The starting design is an antibody Fv that sits on a mostly helical patch of a bacterial DUF433 domain-containing protein.

Target: MVSEATYPHVTINSKGRPCIDGTRHRVIDIAADHVAHGYSAAQIVEHYPDLTPAQVHAALAYYYDHQDAMDADLMASYSASEHLRGQHTLHPKLAAARQTD

Starting Fv: VH: EVQLQESGPSLVKPSQTLSLTCSVTGDSITSRAWSWIRKFPGNKLEYMGYINYDERTYYHPSLKSRISITRDTSKNQYYLQLNSVTTEDTATYYCASLTGFVWGAGTTVTVSS VL: DIVLTQSPATLSVTPGDSVSLSCRASQSIERRLHWYQQKSHESPRLLIKYATTLVSGIPSRFSGSGSGTDFTLSINSVETEDFGMYFCQQAMQLPPTFGGGTKLEIK

Residues are numbered sequentially along each chain. The heavy-chain loops cover target Q67 to M75, with heavy-chain L98 against target D68, D71, A72 and M75. Light-chain CDR-L1 meets target A36 and H37, CDR-L3 lies along target M75 to S79, and light-chain K49 forms a salt bridge with target D71. All structures and binding changes here are computed, not measured. Each variant is built on the best design so far, the template, and compared with it.

Light-chain E30K is predicted to impair binding. The glutamate hydrogen-bonds to target H37 and packs against it, whereas the lysine variant cannot be placed with confidence. Reversing the charge may be unfavorable, but without a reliable pose that remains a guess.

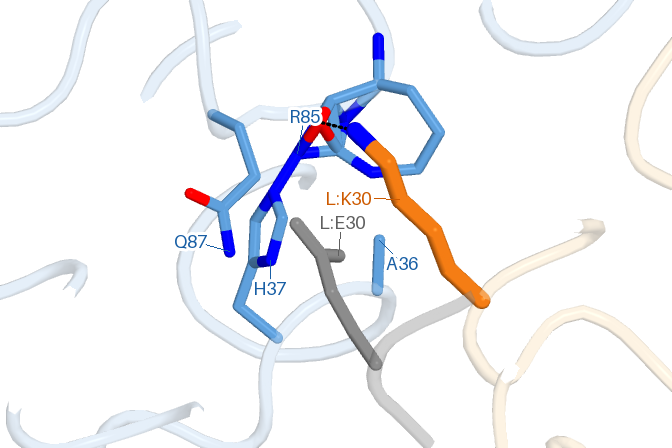
Light-chain E30K near target A36, H37, R85 and Q87, with the old side chain gray, the new one orange and target residues blue. Here and below, any dashes link polar atoms that lie close in one sampled model; a bond that most other predictions lack is treated as absent in the text.

Light-chain Q93L is predicted to improve binding. The glutamine packs only against target Y78, while the leucine also reaches S79 and E82. A nonpolar side chain probably covers this face of the helix better. This variant becomes the template.

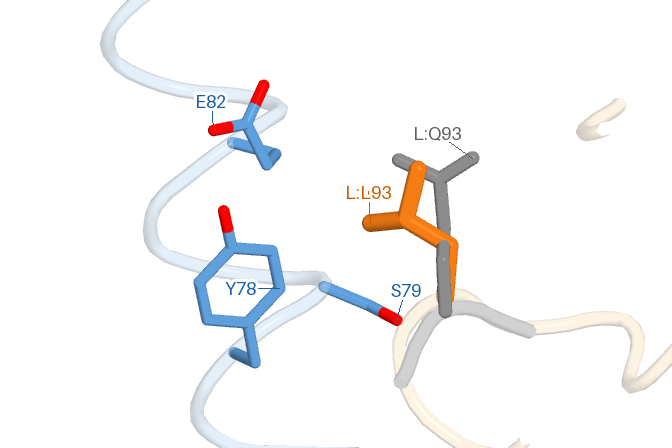
Light-chain Q93L beside target Y78, S79 and E82.

Light-chain E30Y+R32F is predicted to boost binding. The glutamate only grazes the target in the template, but the tyrosine rests on target H37. The phenylalanine keeps the arginine's contact with target A36 and adds Y78, and light-chain Y50 gains a hydrogen bond to target Y63. Aromatic rings plausibly suit this patch of rings and a methyl group, though neither mutation can be credited alone. Both are carried forward.

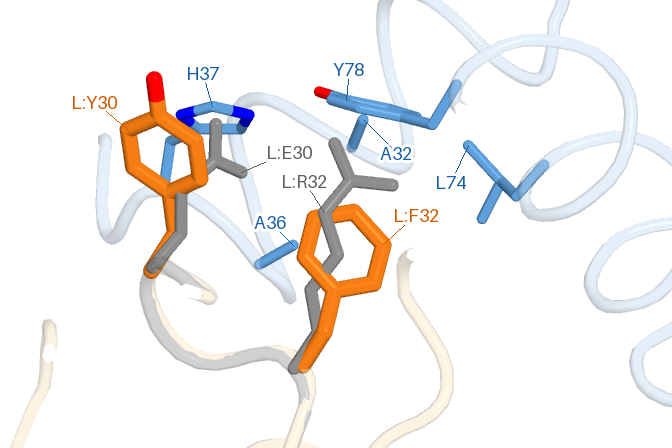
Light-chain E30Y+R32F with target A32, A36, H37, L74 and Y78.

Heavy-chain L98I + light-chain Y30L is inferior by the score. The isoleucine still packs on target A72 and M75 and now on D68, but loses the leucine's contact with target D71 and its backbone hydrogen bond to D68. The salt bridge from light-chain K49 also goes. Light-chain L30 adds target A36 and Y78 to H37, so the visible losses point toward the heavy-chain mutation without isolating it.

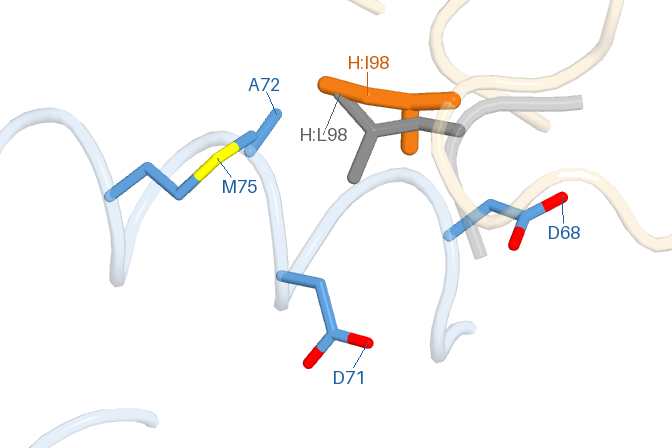
Heavy-chain L98I among target D68, D71, A72 and M75.

Heavy-chain A33V+Y50Q is predicted to be very damaging. The valine, like the alanine, makes only glancing contact, and the glutamine gives up the tyrosine's packing on target A72. Heavy-chain N52 loses a hydrogen bond to target D73, and heavy-chain Y53 leaves target A69. CDR-H2 appears to lose its seat, to which either mutation could contribute.

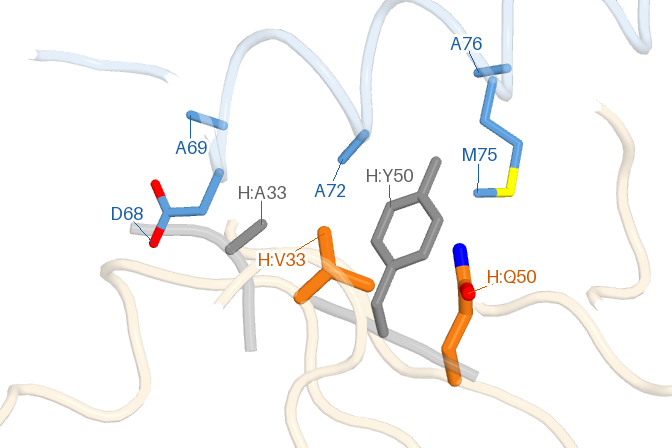
Heavy-chain A33V+Y50Q facing target D68, A69, A72, M75 and A76.

Light-chain L93P is predicted to diminish binding sharply. The leucine's packing on target Y78 and E82 gives way to a faint touch on S79, and new contacts from light-chain M92 to target L74 and M75 do not compensate. Proline has little reach and may also distort the loop.

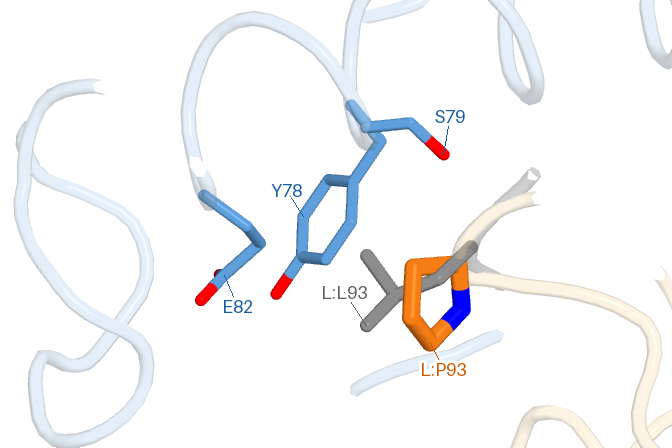
Light-chain L93P beside target Y78, S79 and E82.

Light-chain A91F is predicted to be harmful. The alanine just brushes target M75, and the much larger ring only brushes M75 and D71, while light-chain K49 loses its salt bridge. The added bulk perhaps disturbs its neighbors without finding useful surface.

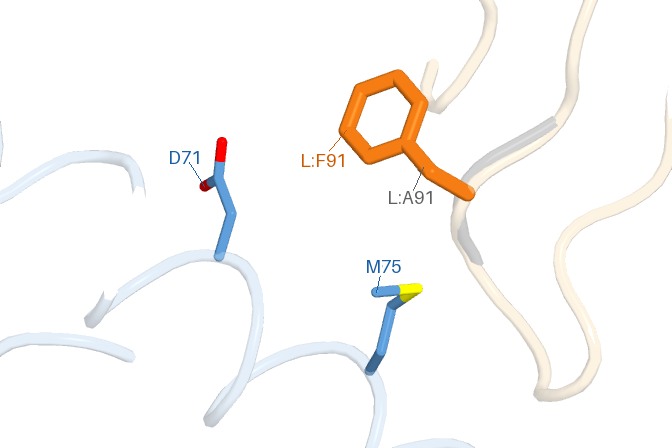
Light-chain A91F near target D71 and M75.

Light-chain L94V is predicted to be tolerated, leaving the template unchanged. The valine no longer packs against target S79, but keeps the backbone hydrogen bond to it and the contact with target M75. The light-chain K49 salt bridge disappears here too, so its loss alone need not be costly.

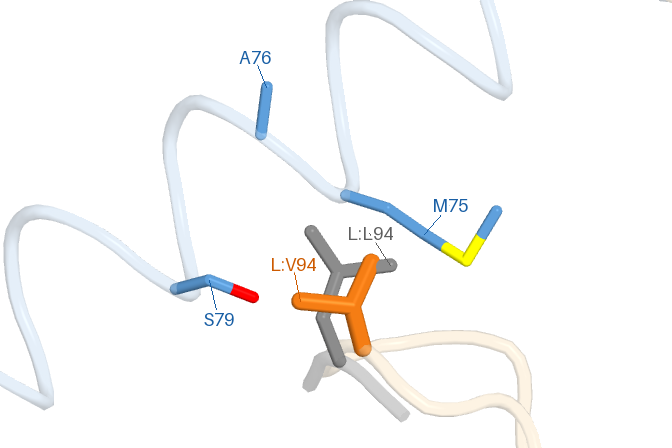
Light-chain L94V against target M75, A76 and S79.

Heavy-chain S97P + light-chain L94N is predicted to impair binding. Proline removes the serine's hydrogen bond to target D68. Asparagine keeps the backbone bond to target S79 but loses the packing on M75 and S79, and the light-chain K49 salt bridge is again absent. Since valine retains the methionine contact, nonpolar cover there may matter, though the proline could equally be responsible.

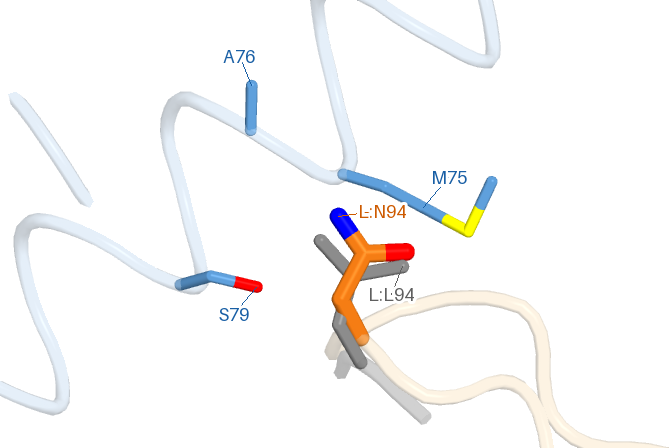
Light-chain L94N with target M75, A76 and S79.

Heavy-chain T99S+F101Y is predicted to be advantageous. The serine keeps the backbone hydrogen bond and packing with target D68, giving up the threonine's other bond to D68 and its contact with Q67. The tyrosine packs on target Q67 as the phenylalanine does and adds a hydrogen bond, presumably through its hydroxyl. Heavy-chain L98 gains packing on target D68, while heavy-chain N52 loses its bond to target D73. The new bond to Q67 is a plausible but unproven source of the gain, and the pair joins the template.

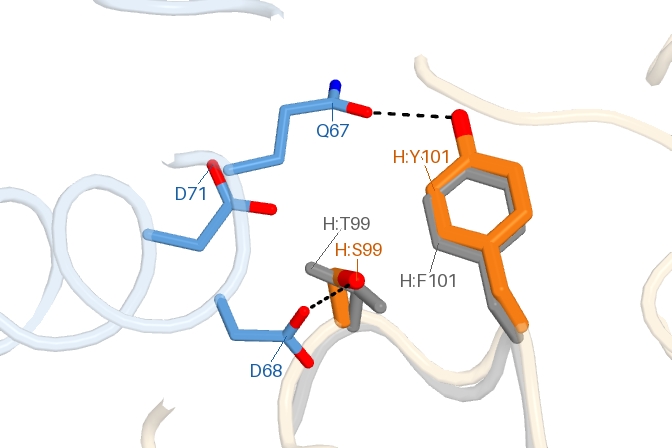
Heavy-chain T99S+F101Y beside target Q67, D68 and D71.

Light-chain R31M is predicted to be harmless, with no gain to carry forward. Both residues pack on target A36 and form a backbone-to-backbone hydrogen bond with it, so the positive charge seems dispensable.

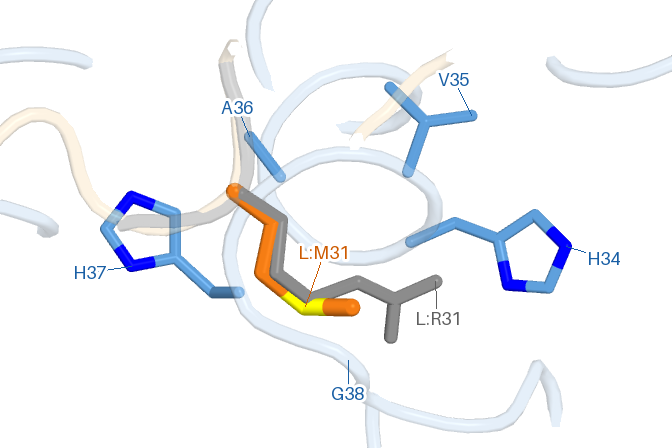
Light-chain R31M along target H34, V35, A36, H37 and G38.

Heavy-chain S97T + light-chain Y30L scores about level with the template, which stays. Serine and threonine both merely skim target D68 here. The leucine keeps the tyrosine's contact with target H37 and adds A36 and Y78, while light-chain R31 picks up target G38. A ring thus seems unnecessary at light-chain 30, which casts more suspicion on heavy-chain L98I in the earlier pairing.

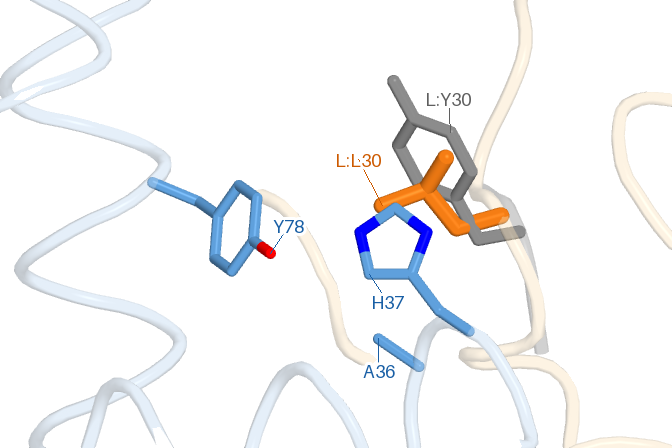
Light-chain Y30L against target A36, H37 and Y78.

Heavy-chain R56E+G100K is predicted to be severely harmful. In the template, the arginine lies close to the like-charged target R17, and the glycine has no stable target contact. A glutamate might be expected to relieve that repulsion, but the variant has no reliable pose, so contacts cannot explain the result. CDR-H3 may need its glycine, or the arginine, which pairs with target D73 in the starting design, may be useful.

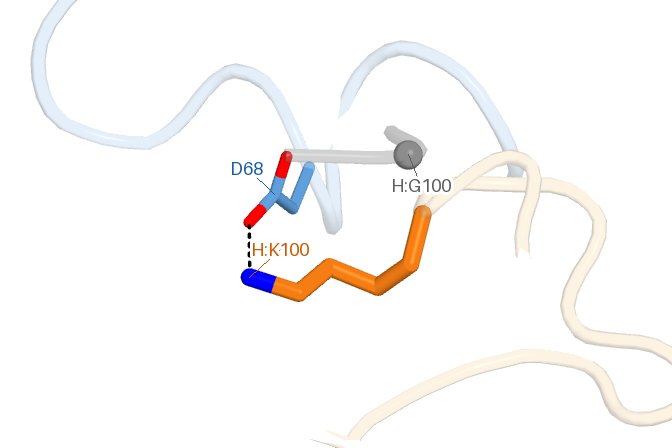
Heavy-chain G100K near target D68.

Light-chain Y30D is predicted to diminish binding. The tyrosine's packing on target H37 is reduced to marginal contact with A36, H37 and Y78, and heavy-chain L98 stops packing on target D68. Aspartate is probably too short and polar to cover the surface that tyrosine or leucine can.

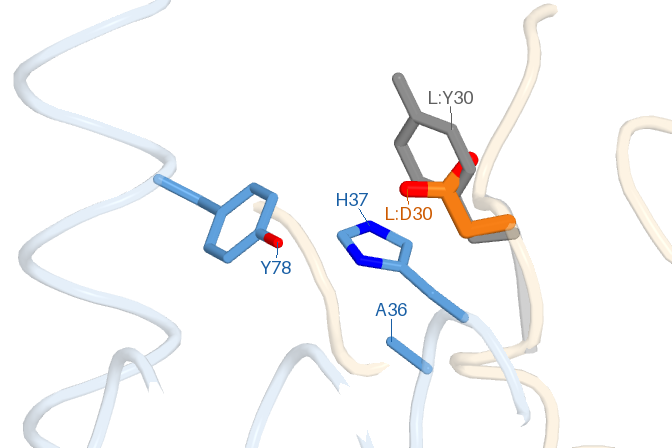
Light-chain Y30D near target A36, H37 and Y78.

Heavy-chain S99F + light-chain Y50I is inferior by the score. The phenylalanine trades the serine's backbone bond and packing at target D68 for contact with D71 and M75. The isoleucine still meets target V35 but cannot make the tyrosine's hydrogen bonds to target Y63 and D71. Heavy-chain R32 loses a salt bridge to target D68, heavy-chain Y101 its bond to target Q67, and heavy-chain L98 its contact with target M75. Extra light-chain packing on target V35 and A36 apparently cannot offset these losses.

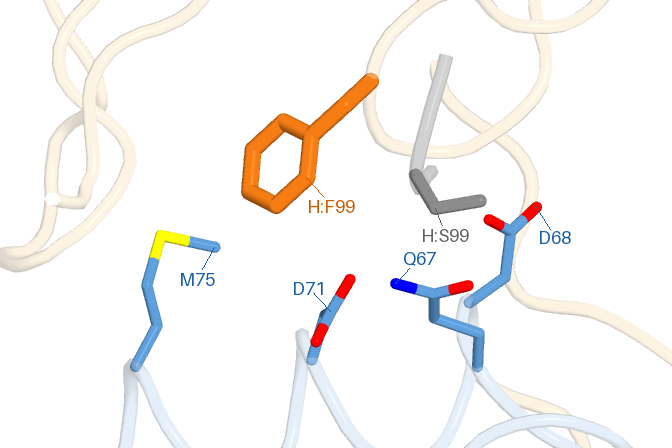
Heavy-chain S99F among target Q67, D68, D71 and M75.

Heavy-chain A33F + light-chain F32I is predicted to impair binding greatly. The new phenylalanine contacts target A72 and A76 instead of D68, and the isoleucine keeps target A36 but loses Y78. The pose shifts: despite a few new contacts, heavy-chain Y50 and Y53 leave target A72 and A69, and heavy-chain L98 loses its backbone bond to target D68. Both variants that enlarge heavy-chain A33 unseat CDR-H2, suggesting limited room, although each carries a second mutation.

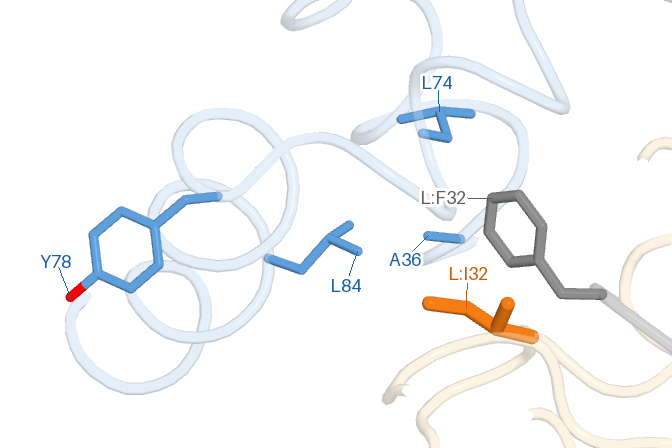
Light-chain F32I with target A36, L74, Y78 and L84.

The best design combines heavy-chain T99S+F101Y with light-chain E30Y+R32F+Q93L. It is predicted to bind far better than the starting Fv, with a confidently modelled interface.

Final Fv: VH: EVQLQESGPSLVKPSQTLSLTCSVTGDSITSRAWSWIRKFPGNKLEYMGYINYDERTYYHPSLKSRISITRDTSKNQYYLQLNSVTTEDTATYYCASLSGYVWGAGTTVTVSS VL: DIVLTQSPATLSVTPGDSVSLSCRASQSIYRFLHWYQQKSHESPRLLIKYATTLVSGIPSRFSGSGSGTDFTLSINSVETEDFGMYFCQQAMLLPPTFGGGTKLEIK

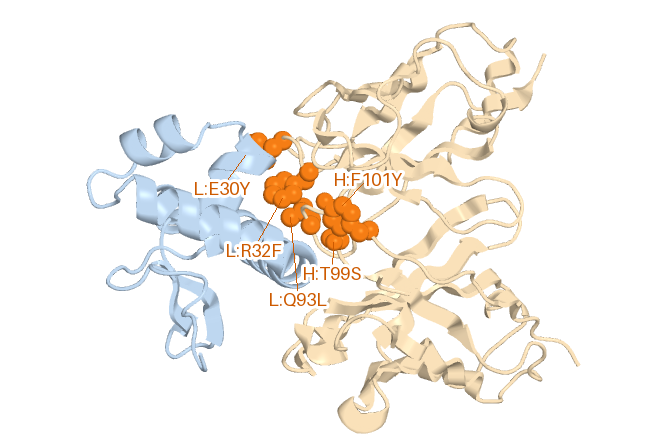
The final complex, with the target pale blue, the Fv pale orange and side chains that differ from the start as orange spheres.

For this target, the predictions favor nonpolar cover over A36, H37, M75 and Y78. On the light chain, that means tyrosine or leucine at 30, phenylalanine at 32, leucine at 93, and leucine or valine at 94, while position 31 seems to rely on its backbone more than its charge. Target Y63, Q67, D68 and D71 are best served by polar partners: the hydroxyls of light-chain Y50 and heavy-chain Y101, the charge of heavy-chain R32, and the backbone of heavy-chain L98 and S99. Heavy-chain L98, Y50 and Y53 supply the packing on target A69 and A72.

The predictions disfavor lysine or aspartate at light-chain 30, proline at light-chain 93 and a large ring at light-chain 91. On weaker evidence from paired mutations, they also favor keeping heavy-chain 33 and 99 small and leaving heavy-chain R56 and G100 in place.